The surface this binder covers is a small sheet of β strands, bordered by a helix on one side and a loop on the other. It is mixed ground: greasy side chains and threonines lie among lysines and arginines, and a tyrosine stands in one of the strands. The target is the large ribosomal subunit protein bL17 from an unclassified member of the Elusimicrobiota, and the binder is a 79-residue miniprotein. Every structure and every change in binding described here was computed, not measured in a laboratory.

Target sequence: MIKNRGSRKLSVTSAHRRSLLRNLATSLFLHEKITTTLAKAKEVSGFSERLITVAGRKDVNAKRAVAKEISNKEVMKKLFEVLVPRYEGRKGGFTRIYKLGTRKGDRASTAIIQLLA

Starting binder sequence: PSEDEEFEQMLNENFSPEMRRIIRRLRELFRSGQLREYAAEIVALAAELNRLAAESGNFAIPPGFGPFGELAEILAAEQ

Computed backbone of the complex, before any changes:
Amino acid sequence: MIKNRGSRKLSVTSAHRRSLLRNLATSLFLHEKITTTLAKAKEVSGFSERLITVAGRKDVNAKRAVAKEISNKEVMKKLFEVLVPRYEGRKGGFTRIYKLGTRKGDRASTAIIQLLA
Amino acid sequence: PSEDEEFEQMLNENFSPEMRRIIRRLRELFRSGQLREYAAEIVALAAELNRLAAESGNFAIPPGFGPFGELAEILAAEQ
Repeated sequence: MIKNRGSRKLSVTSAHRRSLLRNLATSLFLHEKITTTLAKAKEVSGFSERLITVAGRKDVNAKRAVAKEISNKEVMKKLFEVLVPRYEGRKGGFTRIYKLGTRKGDRASTAIIQLLA
Repeated sequence: PSEDEEFEQMLNENFSPEMRRIIRRLRELFRSGQLREYAAEIVALAAELNRLAAESGNFAIPPGFGPFGELAEILAAEQ
């Protein structure tokens, strides 16, 4: 048996992190620039870029998969009609992170993340 | 180009003069590492930046993230 008794805790933590990522990605797609922690900016960068890549497939499964993460209808429309065409033919590099925090301070790890044009 | 030069270029291309001044000050304060000492100033600057961002619609400060979330934890711990 491979399952263990700790998975409920991990599932709650994972679901909480997923919900935060969904909200940040939605805001990033809508506004194209947001602030967050550096750690979250790195997570949102990967998450949002994966969503754009999946949306680029344009099939029914891709639309269903993206809809599980992005519930905002305005953002869904923008993603497929504006962002996917913008990045067609590119394999990543859709976002950029600019650090606001200190190079040596642990408590000030903040960044701006931007969708690239 | 250095990291600082790229940051300044991004500011000049994407933000109003008022927002740039606030973001530069926030970056200075975060780089100082003295969040506790400057907490009130940081909160005030962040609130003003959030107000300006809402007016522009092309930048957002999601609640509970970045310096505001970390700062809220620090201020709460002092209670």

In the starting model, the binder's first helix set F7 and M10 against the target's Y98, while N14 reached K33 and Q114. F15, just beyond that helix, touched K33 and I112. On the second helix, R27 and F30 met the target's L100. The binder's loop from G57 to F65 ran along the target from H31 to T36, joined to it partly by backbone hydrogen bonds. This design was the first baseline, and each step was judged against the best design so far.

## Step 1: E3M and N14H

E3M with N14H yielded a binder predicted to grip the target less firmly than the baseline, which was kept. Both positions are on helix 1. E3 had only grazed the target's K99, whereas N14 lay against K33 and hydrogen-bonded to Q114. Neither new side chain could be placed reliably. Histidine's greater bulk may have suited the N14 site poorly, but the pair cannot be separated.

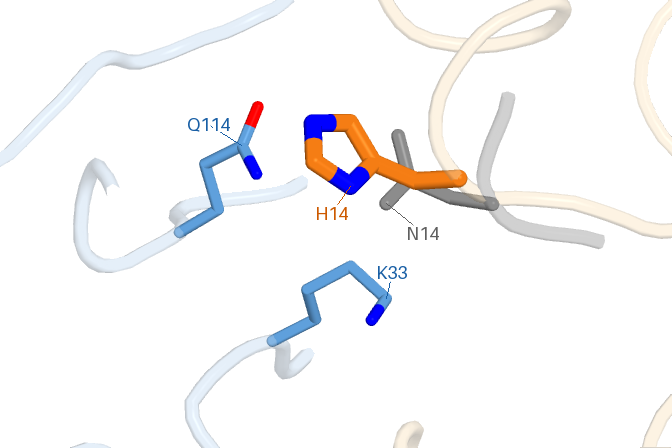
In this close-up of N14H, the old side chain is gray, the new one orange and the target's K33 and Q114 blue. These views use one predicted model apiece and draw its polar contacts as dashes; the text counts only contacts that most of the models share.

## Step 2: F59R and P62L

Under F59R and P62L, predicted binding to the target was worse, so the baseline stood. Both residues are in the binder's long loop. F59 had covered the target's K33, I34, T35 and I112, and P62 had touched L24 and I34. The model settled on no dependable position for either replacement. A charged arginine probably could not replace phenylalanine's greasy contact, though P62L may have contributed.

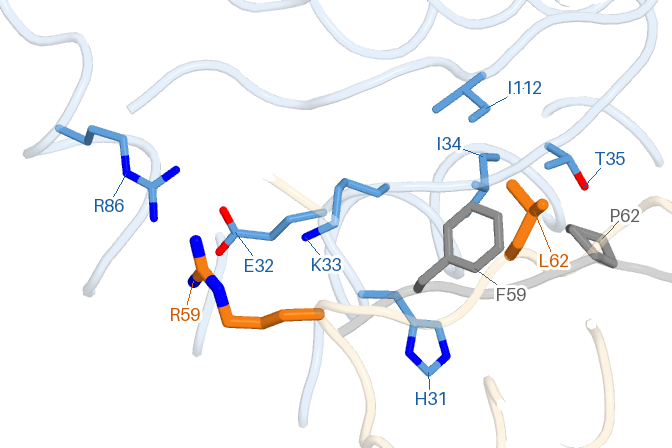
F59R and P62L are laid onto the earlier design's pose, near the target's K33, I34, T35 and I112.

## Step 3: M10K

For the single swap M10K, the computed binding call was heavily weakened relative to the baseline, which did not change. M10, midway along helix 1, had rested against the target's Y98. K10 had no trustworthy placement. The likely reason is that a charged lysine is a poor substitute for a greasy methionine beside an aromatic ring.

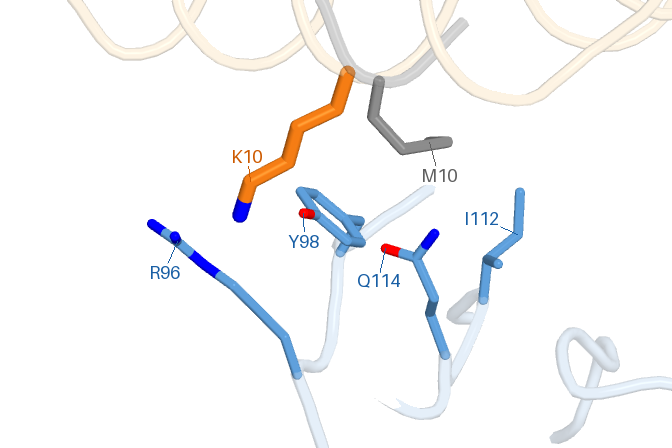
M10K is laid onto the earlier design's pose, with the target's R96, Y98, I112 and Q114 drawn.

## Step 4: D4P

D4P yielded a binder that, by prediction, held the target less firmly than the baseline, and it was not carried forward. D4, near the start of helix 1, had no lasting contact with the target, and P4 could not be positioned with confidence. The contacts therefore do not explain the loss. Proline fits poorly into many helical positions, so a disturbed helix is one possibility.

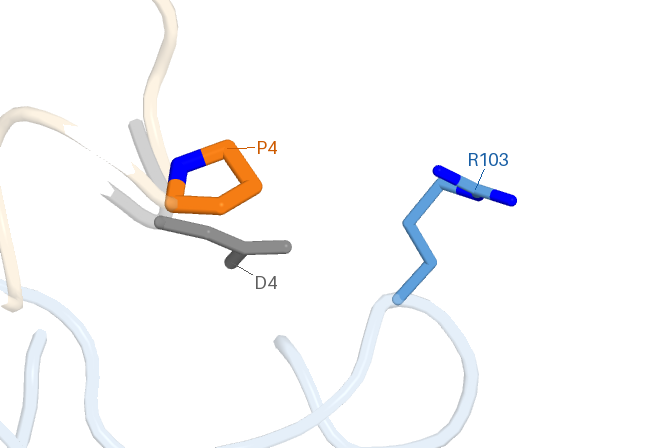
D4P is shown in close-up with the target's R103.

## Step 5: N14S and I74E

Under N14S and I74E, predicted binding was better, and this design became the baseline. On helix 1, S14 kept N14's contact with the target's K33 and its hydrogen bond to Q114, and its backbone gained a hydrogen bond to K33. On helix 4, I74 had touched nothing steadily, while E74 came lightly near R107, a residue of opposite charge. Serine's small size may have allowed the closer backbone approach, but the two swaps were not tested apart.

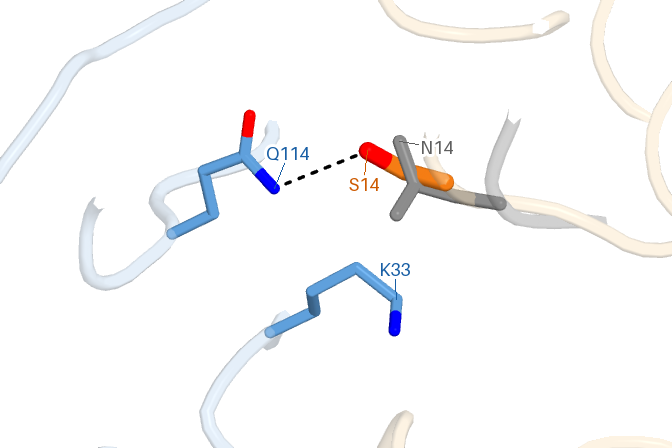
N14S is shown in close-up with the target's K33 and Q114.

## Step 6: F15Q and F59Q

For F15Q with F59Q, the modelled binding call was far weaker than the baseline, which remained in place. F15 had lain on the target's K33 and I112, and F59 on K33, I34 and T35. Neither glutamine found a credible position. Exchanging two aromatic rings for polar side chains probably cost greasy contact, though how much each contributed is unknown.

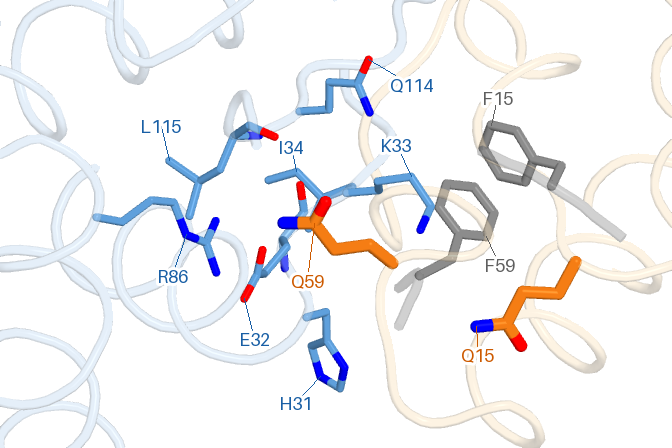
F15Q and F59Q are laid onto the earlier design's pose, around the target's K33, I34 and Q114.

## Step 7: S14Y

S14Y yielded a binder predicted to grip the target much less firmly than the baseline, so serine stayed. S14 had been held to the target's K33 by contact and a backbone hydrogen bond, and to Q114 by another hydrogen bond. No clear placement emerged for Y14. Tyrosine is far larger than serine and was probably too bulky for this site.

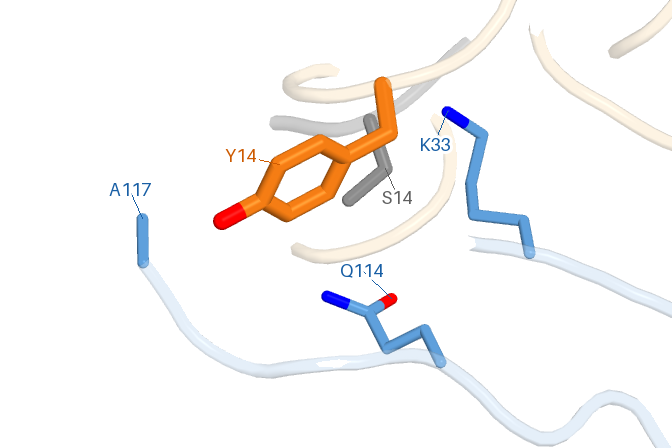
S14Y is shown in close-up with the target's K33, Q114 and A117.

## Step 8: F59N and P62M

Under F59N and P62M, predicted binding was far worse, and the baseline was retained. F59 had covered the target's K33, I34 and T35, while P62 had met L24 and I34. The model was unsure where either new side chain belonged. Asparagine is smaller and more polar than phenylalanine, which probably left the greasy part of this patch poorly covered. P62M may have added to the loss.

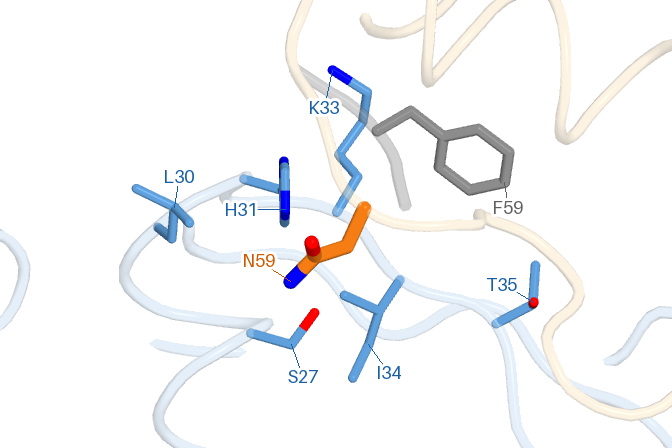
F59N is laid onto the earlier design's pose, near the target's H31, K33, I34 and T35.

## Step 9: F7Y and F59K

For F7Y with F59K, the computed binding call was greatly weakened relative to the baseline, which stood. F7, on helix 1, had touched the target's Y98 and L100, and F59 the strand from K33 to T35. Neither replacement could be located securely. K59 would bring a positive charge towards the target's own K33, a likely penalty, but the share due to F7Y is unknown.

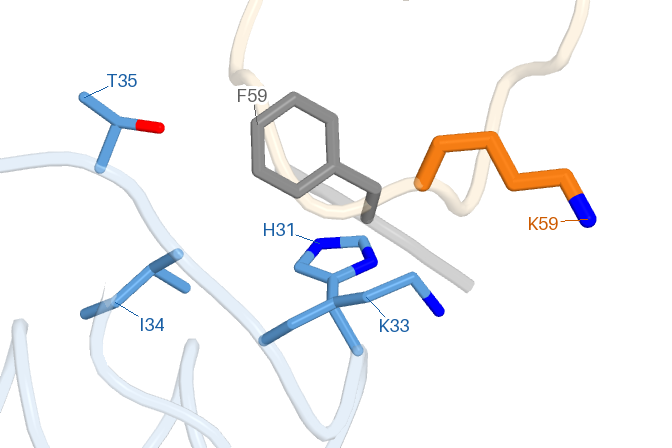
F59K is shown in close-up with the target's H31, K33, I34 and T35.

## Step 10: E3D and M10E

E3D with M10E yielded a binder predicted to hold the target far less firmly than the baseline, which was kept. E3 had only brushed the target's K99, while M10 had rested on Y98. Both new side chains lacked a reliable placement. Glutamate, like the lysine tried earlier, puts a charge where a greasy side chain had met an aromatic ring, which may explain much of the loss.

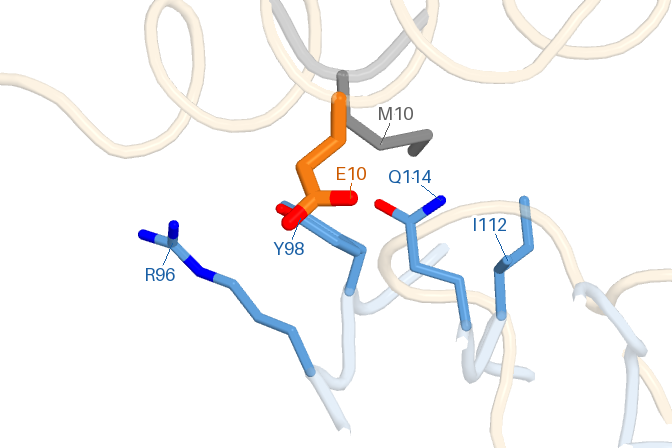
M10E is laid onto the earlier design's pose, with the target's R96, Y98, I112 and Q114 drawn.

## Step 11: F7Y and N58Q

Under F7Y and N58Q, predicted binding was far worse, and neither swap was carried forward. F7 had lain against the target's Y98 and L100, and N58, in the loop, had made a backbone hydrogen bond to K33. Neither new residue was confidently modelled. Tyrosine's added hydroxyl may be unwelcome in a greasy contact, but N58Q could equally be responsible.

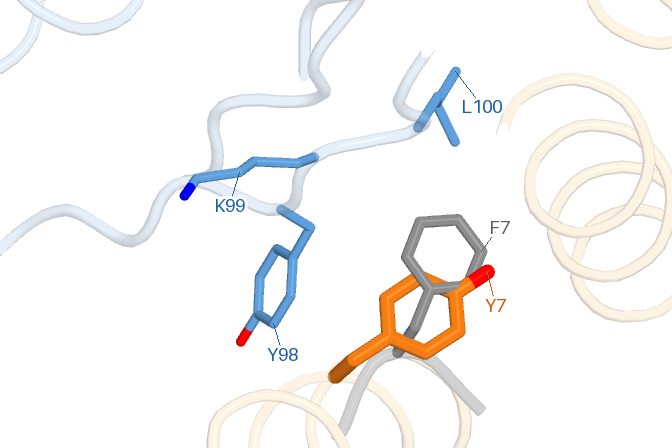
F7Y is shown in close-up with the target's Y98, K99 and L100.

## Step 12: M10V and F15D

For M10V with F15D, the predicted binding call was severely weakened relative to the baseline, which did not change. M10 had touched the target's Y98, and F15 had touched K33 and I112. Neither replacement had a settled position. Both are smaller than the residues they replaced, so lost contact area is a plausible cause, with the blame undivided.

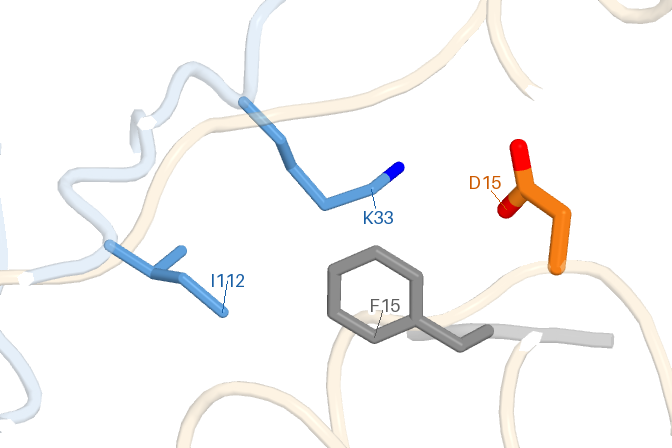
F15D is laid onto the earlier design's pose, beside the target's K33 and I112.

## Step 13: M10F and A60Y

M10F with A60Y yielded a binder predicted to grip the target more firmly than the baseline, and it became the new one. F10 still met the target's Y98 and added K33, I112 and Q114. In the loop, Y60 kept A60's contact with H31 and its backbone hydrogen bonds to K33 and T35, while adding S27 and I34. The binder's F15 and I23 both lost their contact with I112. The larger aromatic side chains probably covered more surface, but their effects were not separated.

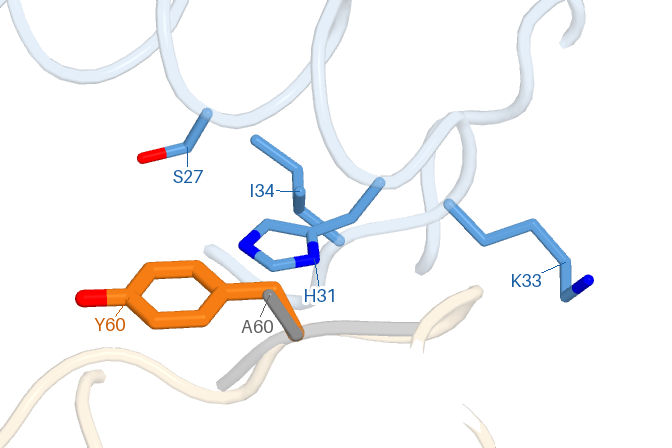
A60Y is shown in close-up with the target's S27, H31, K33 and I34.

## Step 14: G57D

Under G57D, predicted binding was essentially unaffected, and the baseline kept its glycine. G57, in the loop, had made a backbone hydrogen bond to the target's H31. D57 only skimmed L30 and H31, and that bond was no longer seen. The contacts do not show what made up for it.

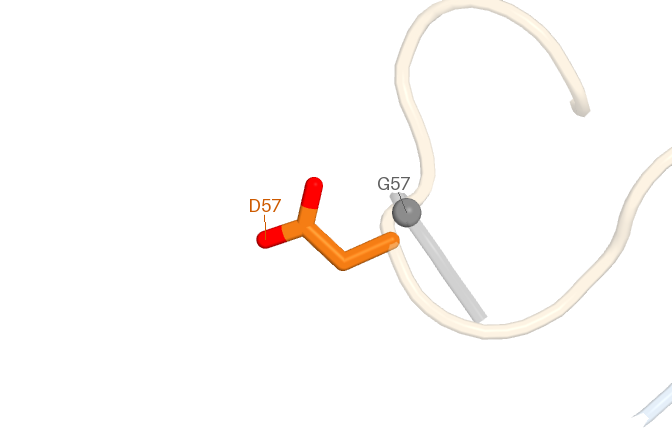
G57D is shown in close-up, with no target residue near enough to be drawn.

## Step 15: F10M and R27L

For F10M with R27L, the modelled binding call was far weaker than the baseline, which stayed. F10 had reached the target's K33, Y98, I112 and Q114. On helix 2, R27's side chain had hydrogen-bonded to the backbone of K99 and lain along L100. Neither new side chain was placed with certainty. Leucine cannot form R27's hydrogen bond, a likely part of the cost, while the loss of the ring at position 10 may be another.

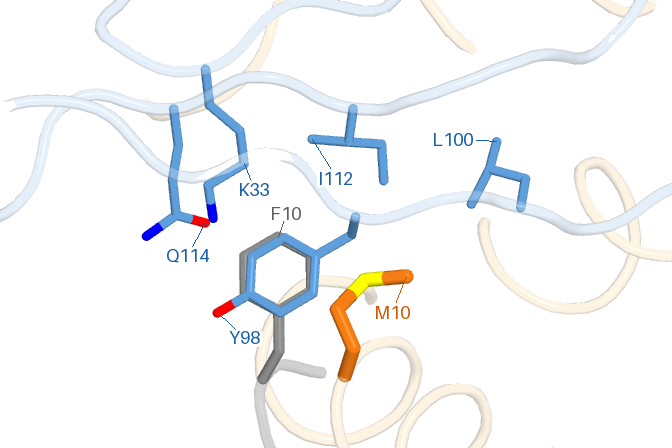
F10M is shown in close-up with the target's K33, Y98, I112 and Q114.

## Step 16: F30S and Y60L

F30S with Y60L yielded a binder predicted to hold the target much less firmly than the baseline, which was retained. On helix 2, F30 had covered the target's L100, G101, T102 and T110, but S30 only grazed the first three. L60 kept Y60's contact with H31 and the backbone bond to K33, but lost S27, I34 and the bond to T35. G57's bond to H31 also disappeared. Smaller side chains at both sites probably left surface uncovered.

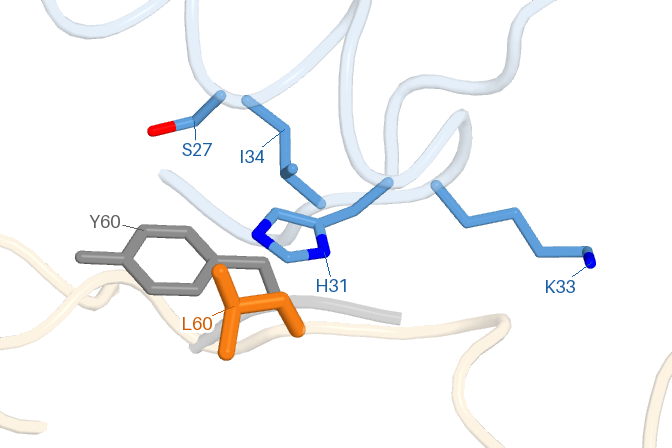
Y60L is shown in close-up with the target's S27, H31, K33 and I34.

## Step 17: E3Q and P67R

Under E3Q and P67R, predicted binding was worse, so the baseline stood. E3's slight touch on the target's K99 vanished with Q3. On helix 4, P67 had sat against T35, T36 and T110, whereas R67 met only A108. Exchanging compact proline for long, charged arginine probably cost the threonine contacts, though E3Q was changed at the same time.

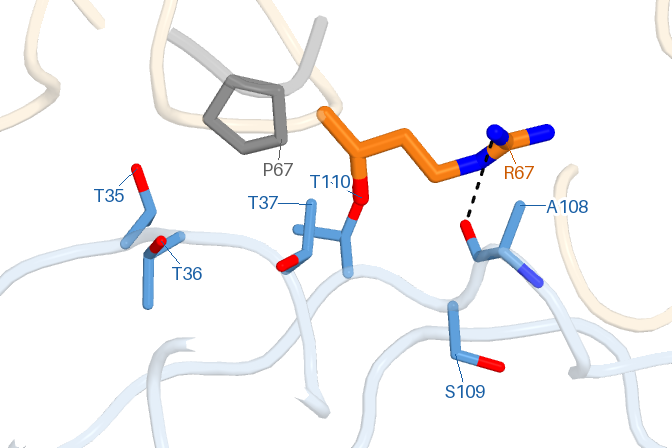
P67R is shown in close-up with the target's T35, T36, A108 and T110.

## Step 18: F30M

For the single swap F30M, the computed binding call was improved relative to the baseline, and M30 was carried forward. F30 had touched the target's L100, G101, T102 and T110, while M30 kept only L100 and T110. Fewer contacts do not explain a gain. Methionine is still greasy but more flexible, which may have helped it fit.

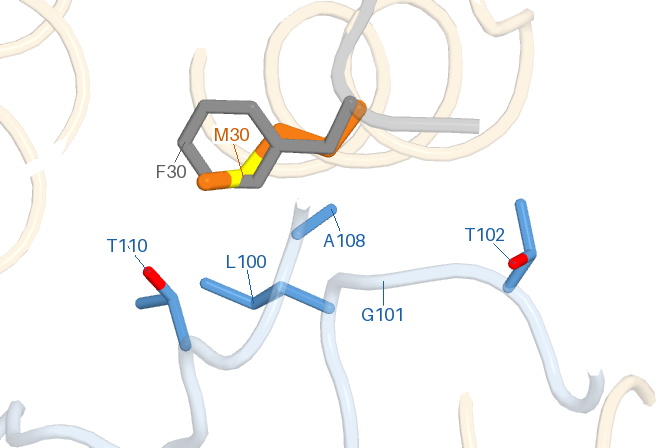
F30M is shown in close-up with the target's L100, G101, T102 and T110.

## Step 19: I61V and A72L

I61V with A72L yielded a binder predicted to grip the target more firmly than the baseline, and it was adopted. In the loop, I61 had only skimmed the target's T35, while V61 settled against it. On helix 4, neither A72 nor L72 had a lasting contact with the target. The binder's I23 regained I112. Valine's slightly smaller size may have suited T35, but the contribution of A72L is unclear.

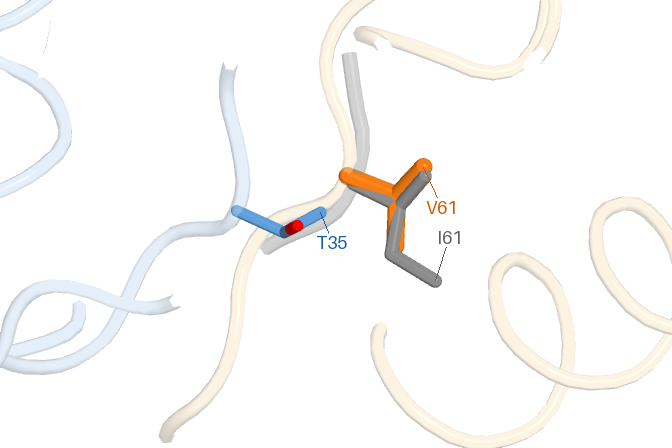
I61V is shown in close-up with the target's T35.

## What this target wants from a binder

The design from step 19 was the overall best, with predicted binding far better than the start.

Final binder sequence: PSEDEEFEQFLNESFSPEMRRIIRRLRELMRSGQLREYAAEIVALAAELNRLAAESGNFYVPPGFGPFGELLEELAAEQ

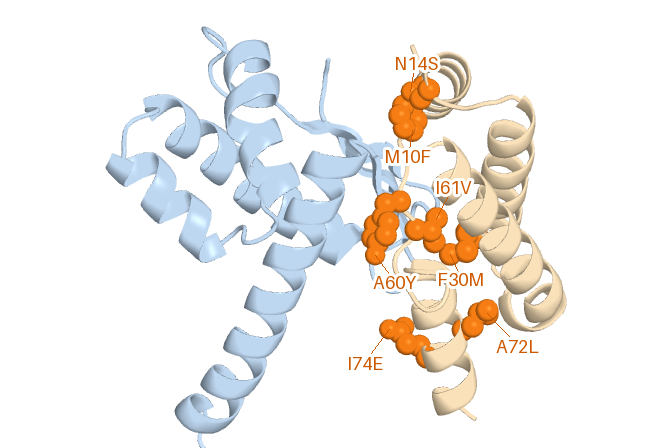
The whole final complex has the target in pale blue, the binder in pale orange and the side chains that differ from the start as orange spheres.

The predictions favor a greasy first helix, with phenylalanine at binder positions 7 and 10 against the target's Y98. Position 10 should avoid charge: lysine failed there alone, and glutamate failed alongside E3D. Phenylalanine's advantage over methionine is likely but was never isolated. Position 14 needs something small beside K33, since tyrosine alone was very costly.

In the loop, the predictions favor phenylalanine at 59 over K33, I34, T35 and I112. Four polar replacements lost there, though always with a partner swap. Phenylalanine at 15 and tyrosine at 60 also look valuable, with the same caution. Position 57 tolerated aspartate as well as glycine.

Against L100 and T110, methionine at 30 was favored over phenylalanine in a direct comparison. R27, bonded to the backbone of K99, and P67, against the threonines, seem worth keeping, although both were tested only in pairs. The final model also pairs the binder's E6 with R96 and E70 with K40. These opposite charges suit a target rich in lysine and arginine, but neither was tested.